# Mutating a minibinder against a HIT domain-containing protein

The target is a eukaryotic HIT domain-containing protein: MADSEKEATEAPTIFDKIIKKEIPSTVVYEDDKVLAFRDIAPQAPTHILIIPKIKDGLSGLSKAEERHVEILGHLLYIAKLVAKQEGLGDGFRIVINDGNDAGQSVYHLHVHLLGGRQMNWPPG

Starting binder: SLPPIPQLKYEQRYLLVLFRQGKFSKPILDFAREIVEDVKAQAEAEKDEEVRSMAEQLEEYLAQQ

The predicted pose of the binder on its target:
């Protein structure tokens, strides 16, 4: 149990390859801690993923600890910055999926930024 | 009503889009070899003939490399 959880939280994912530029992506923002790139199969006219470049055990939001508050805040701030850059003044949605029931399939924390259309309510 | 649960994992969709775009660098081929059997299994489970056909074409391409 503990060994499987640790292995999953530290295992490389496709996002590691994207961060290393080994697999192509369309980057829209990058700093020393965060990478934002367009989802290759977008679900909205603007669909961007915003991720920490260093996983630091953040396979998902449920793995966050107090020491992660700064990077979580930075992720949300970059989402806001990118939303402005993308012209989403009429509104946008931020989604973080955690775990299987939420449809998480890449276990590296990522923030979805969705916009450019009317978003449905309720979500999902 | 709720939308159906996504049928392919993100990594699987990423690979198929790259394949359709003709992207075949060494890291992409290595990635494809890691997951192509999972893509085929998922396509069969979801009865998605288009994905299955693409996965089989990808597998055949990989065998020639």
């Amino acid at each position: 149990m503990a060994d499987s959880e640790k292995e999953a939280t530290e295992a490389p994912t496709i996002f590691d390859k994207i961060i290393k530029k080994e697999i192509p992506s369309t980057v829209v923002y990058e700093d020393d801690k965060v990478l934002a790139f367009r989802d290759i199969a977008p679900q909205a006219p603007t669909h961007i993923l915003i991720i920490p470049k260093i996983k630091d055990g953040l396979s998902g939001l449920s793995k966050a600890e107090e020491r992660h508050v700064e990077i979580l805040g930075h992720l949300l701030y970059i989402a806001k910055l990118v939303a402005k850059q993308e012209g989403l003044g009429d509104g946008f949605r931020i989604v973080i999926n955690d775990g299987n029931d939420a449809g998480q399939s890449v276990y590296h924390l990522h923030v979805h930024l969705l916009g450019g259309r009317q978003m449905n309510w309720p979500p999902g | 009503s709720l939308p159906p649960i996504p049928q392919l994992k993100y990594e699987q969709r990423y690979l198929l889009v790259l394949f359709r775009q003709g992207k075949f660098s060494k890291p992409i081929l290595d990635f494809a070899r890691e997951i192509v059997e999972d893509v085929k299994a998922q396509a069969e489970a979801e009865k998605d003939e288009e994905v299955r056909s693409m996965a089989e074409q990808l597998e055949e391409y990989l065998a020639q490399q």

All structures and binding effects here are computed, not measured.

## Mutant 1: I28V

I28V shortens a side chain in the binder's second helix that rests on target P24. Computed against the starting sequence, the mutation is positive for binding. V28 still touches target P24, so the smaller residue may simply fit more comfortably. This mutant becomes the parent sequence.

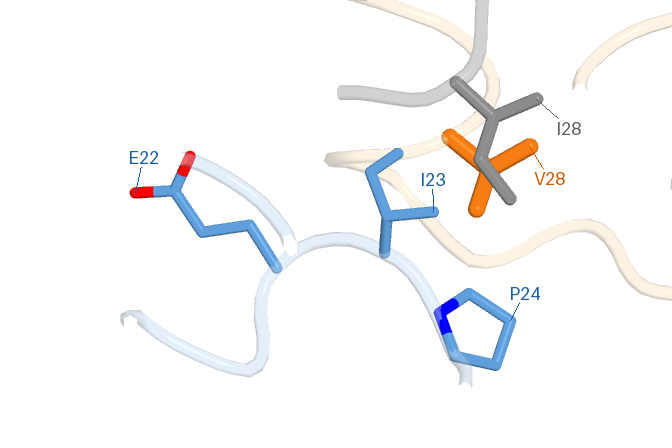
I28V beside target E22, I23 and P24, with the old side chain gray, the new one orange and target residues blue. Dashes in these pictures mark polar contacts in a single prediction; the text counts only contacts that most of the models share.

## Mutant 2: Y14W

Y14W enlarges a first-helix ring that sits among target I14, I18, I23 and I40 and hydrogen-bonds to the backbone of target P24. The variant is predicted to bind worse. No reliable bound structure emerges, but tryptophan is plausibly too bulky for this isoleucine cluster.

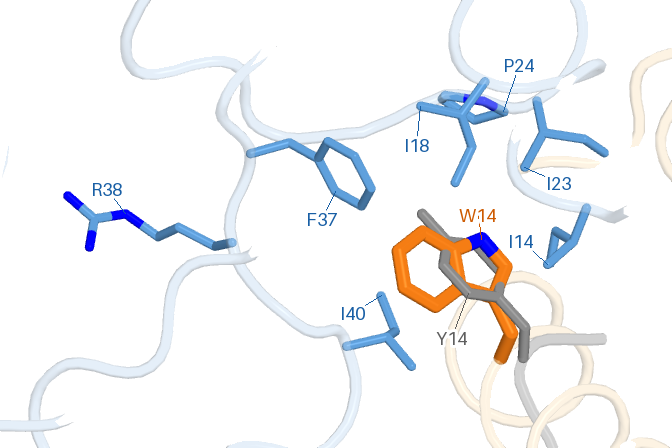
Y14W among target I14, I18, I23 and I40.

## Mutant 3: L18W

Binder L18 leans on target P24. When L18W is introduced into the parent sequence, modelled binding declines sharply. The new contacts are uncertain, though there may be too little room here for a rigid double ring.

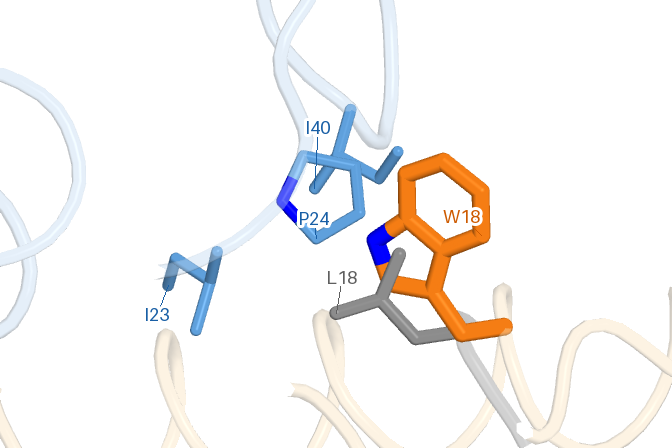
L18W near target I23, P24 and I40.

## Mutant 4: Y10R, E11W, F31D

Y10R replaces a ring that touches target F15, D39, I40 and V106, hydrogen-bonding to D39 and the I40 backbone. E11W alters a contact with target I14, and F31D removes a ring lying against target I14, K17 and I23. The variant probably binds far worse, according to the prediction. It cannot be placed with confidence. Putting charges on largely nonpolar surfaces is a likely cost, but no mutation is isolated.

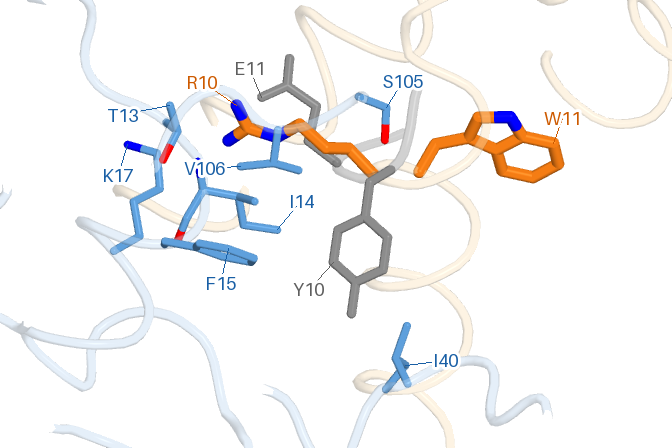
Y10R and E11W, overlaid on the parent's pose, near target I14, F15, I40 and V106.

## Mutant 5: Y14L, P27Y, F31Q

Y14L changes the residue in the target's isoleucine cluster, P27Y the one against target E22, and F31Q the one covering target I14, K17 and I23. The predicted outcome for target engagement is a large loss. The binding geometry is unresolved. Losing both original rings may strip away hydrophobic packing, and P27Y could also contribute.

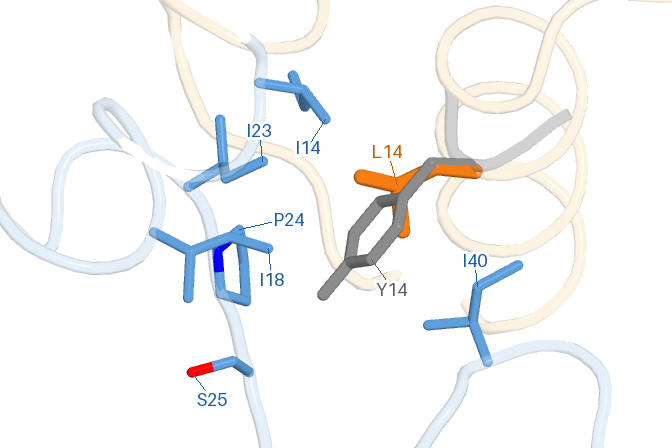
Y14L among target I14, I18, I23 and I40.

## Mutant 6: S25H

Binder S25, in a loop, only grazes target E22. For S25H, the model expects binding to fall. H25 now lies against target P24, a new contact that does not explain the loss.

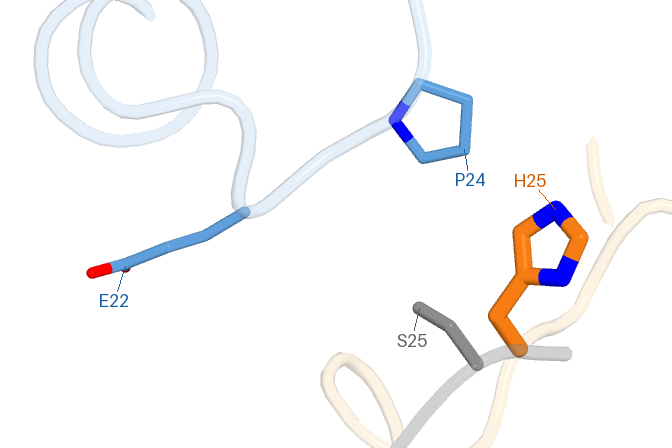
S25H beside target E22 and P24.

## Mutant 7: P27K, V28I

P27K puts a positive charge where proline meets target E22, and V28I restores isoleucine beside target P24. Computed against the parent sequence, the pair is negative for binding. K27 touches target E22 without forming a salt bridge, while I28 contacts target I23 and binder F31 loses that contact. Isoleucine may crowd F31, consistent with mutant 1, although lysine's share is unknown.

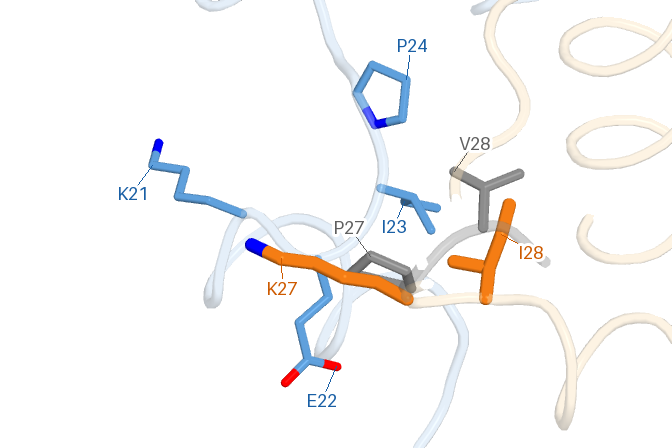
V28I and P27K near target K21, E22, I23 and P24.

## Mutant 8: V17I

V17I adds a carbon to a side chain touching target I40. The variant is predicted to bind about as well as the parent sequence. Binder I17 meets the same residue and finds no new partner, so the added bulk seems to offer little. V17 stays.

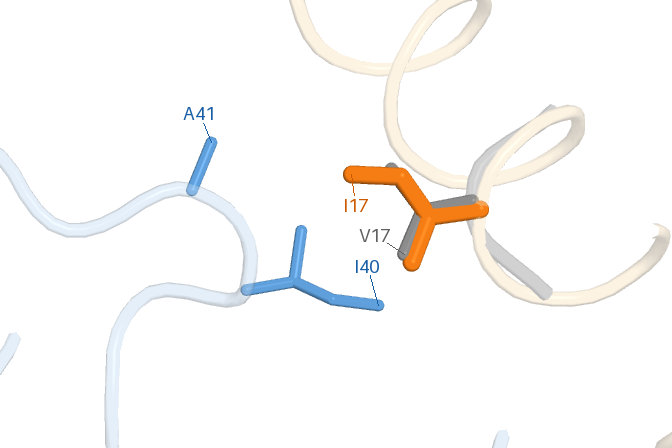
V17I beside target I40 and A41.

## Mutant 9: E11V, V28H

Binder E11 contacts target I14, and binder V28 contacts target P24. When E11V and V28H are introduced together, predicted binding declines steeply. There is no dependable structure to inspect. Histidine may be too large where even isoleucine trails valine, and E11V may weaken the first helix.

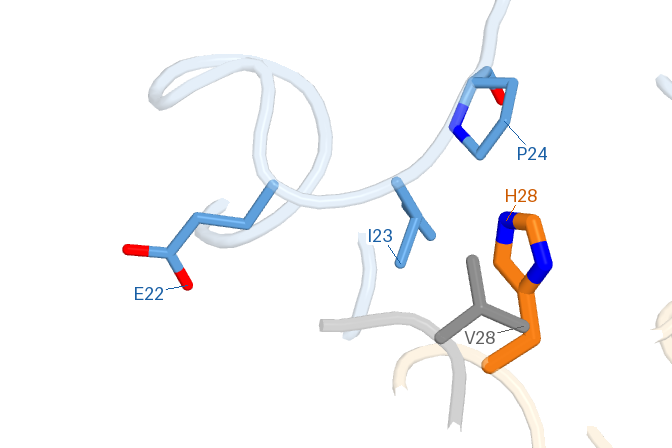
V28H beside target E22, I23 and P24.

## Mutant 10: Y14M, P27M

Y14M and P27M place methionines at the sites facing the target's isoleucine cluster and target E22, respectively. The computation suggests that this variant probably binds much worse. Its placement is uncertain. A flexible chain may fill the cluster less well than a flat ring, though the two mutations cannot be separated.

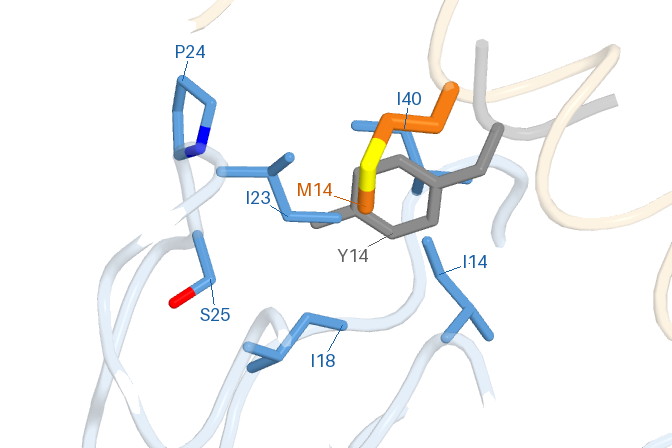
Y14M among target I14, I18, I23 and I40.

## Mutant 11: E34K

E34K reverses the charge of a residue that forms a salt bridge with target K17. The expected result for engagement of the target is a loss. No trustworthy pose is available, but trading attraction for repulsion between lysines is a likely reason.

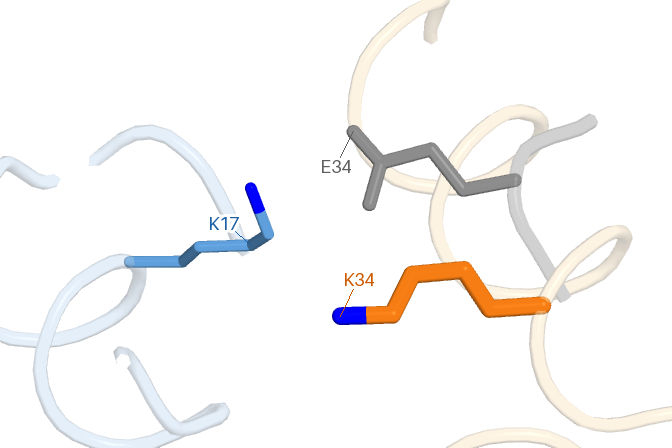
E34K beside target K17.

## Mutant 12: R13K, Y14F, E46L

R13K changes a residue that just brushes target A41, Y14F removes the hydroxyl that bonds to the target P24 backbone, and E46L alters a third-helix site with no lasting target contact. For this combination, the model expects binding to rise greatly.

F14 keeps the isoleucine contacts without the hydrogen bond, and neither K13 nor L46 steadily touches the target. Elsewhere, binder P6, Q7 and Y10 gain contacts with target S105, T13 and I14, respectively. The first helix may be seated better, though no single mutation can take the credit. All three enter the parent sequence.

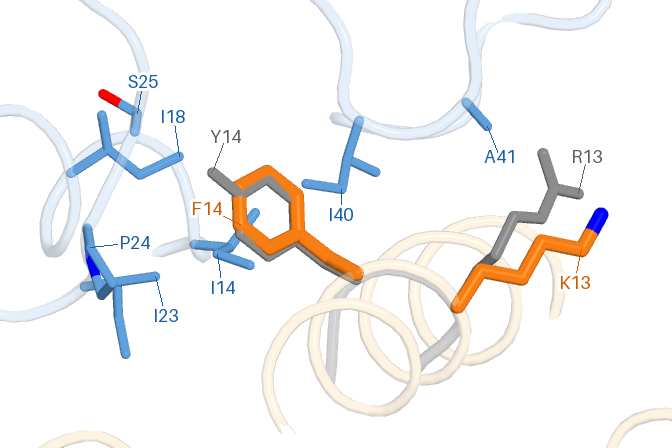
Y14F and R13K near target I14, I18, I23, I40 and A41.

## Mutant 13: F14Y, E49P

F14Y returns the hydroxyl to the ring in the target's isoleucine cluster, and E49P changes a fourth-helix residue that has no stable target contact. Computed against the parent sequence, the pair is positive for binding. Y14 regains its hydrogen bond to the target P24 backbone, while P49 finds no steady partner. The bond may help, but an indirect effect of proline is also possible. Both mutations are carried forward.

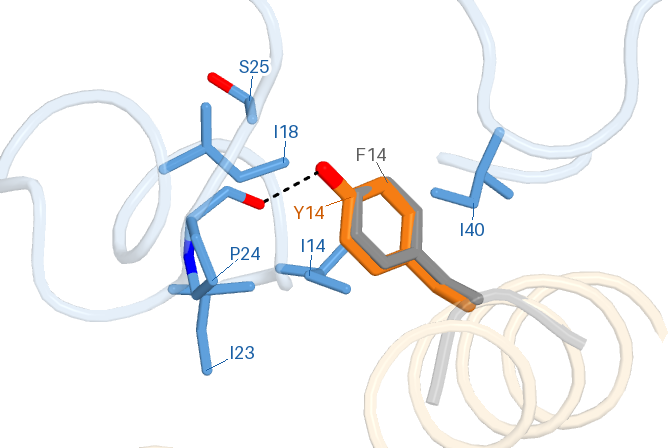
F14Y among target I14, I18, I23, P24 and I40.

## Mutant 14: E11P

E11P replaces a glutamate that now both touches target I14 and hydrogen-bonds to its backbone. The variant is predicted to bind far worse.

P11 contacts target I14 and V106 but lacks that bond. Binder K9 reaches target S105, and binder Y10 gains a contact with target D39 and a hydrogen bond to the target I40 backbone. However, binder P6, Q7 and F31 let go of target S105, T13 and I23, respectively. Proline, which has no backbone NH, probably distorts the helix and shifts its seating.

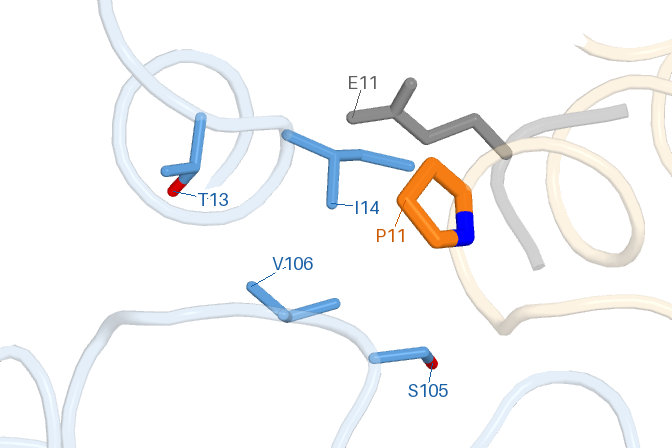
E11P near target T13, I14, S105 and V106.

## Mutant 15: Y14E, F31S, E34S

Binder Y14 fills the target's isoleucine cluster, binder F31 covers target I14, K17 and I23, and binder E34 now only skims target K17. When Y14E, F31S and E34S are introduced, modelled binding drops heavily. No convincing complex results. Exchanging both rings for smaller polar groups, one of them charged, plausibly dismantles the hydrophobic center of the interface.

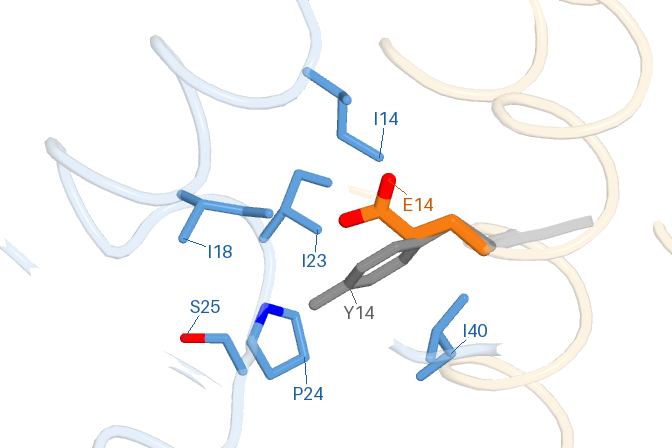
Y14E, overlaid on the parent's pose, among target I14, I18, I23 and I40.

## Mutant 16: V17I, F31W

V17I enlarges the residue on target I40, and F31W enlarges the ring on target I14, K17 and I23. By prediction, the variant probably binds much worse.

Both new residues keep these partners. Binder K13 and L18 gain contacts with target A41 and I40, respectively, and binder E34 forms a salt bridge with target K17, so the contacts do not explain the loss. Because V17I alone is neutral in an earlier parent, tryptophan is the likelier cause, although it is not tested alone.

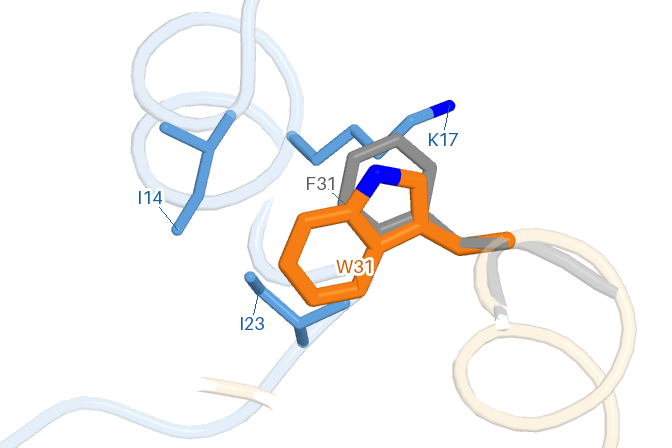
F31W against target I14, K17 and I23.

## The final design and what the target wants

Mutant 13 is the best overall. It carries R13K, I28V, E46L and E49P and is predicted to bind far better than the starting binder, with a confidently modelled interface.

Final binder: SLPPIPQLKYEQKYLLVLFRQGKFSKPVLDFAREIVEDVKAQAEALKDPEVRSMAEQLEEYLAQQ

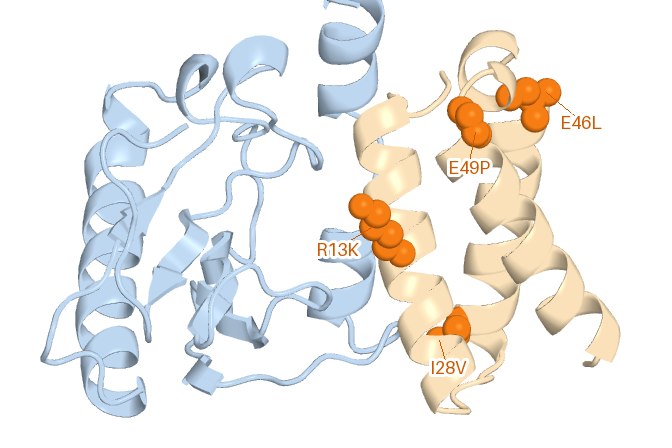
The final complex, with the target pale blue, the binder pale orange and side chains that differ from the start as orange spheres.

The predictions favor three aromatic residues on a largely hydrophobic target surface. Binder Y10 lies on target I14, F15 and V106, and binder F31 on target I14, K17 and I23. Binder position 14 suits tyrosine or phenylalanine in the isoleucine cluster, with tyrosine adding a hydrogen bond to the target backbone.

Around these rings, the favored binder has modest aliphatic side chains: valine or isoleucine at 17, leucine at 18 and valine at 28. It keeps S25 and P27, along with glutamate at 11 for the target I14 backbone and at 34 near target K17. Binder K13, L46 and P49 accompany predicted gains, but their individual roles are unresolved.

The predictions argue against tryptophan at binder positions 14, 18 and probably 31, proline at 11, histidine at 25 and lysine at 34. They also disfavor every tested combination that replaces one of the three central rings with a nonaromatic side chain.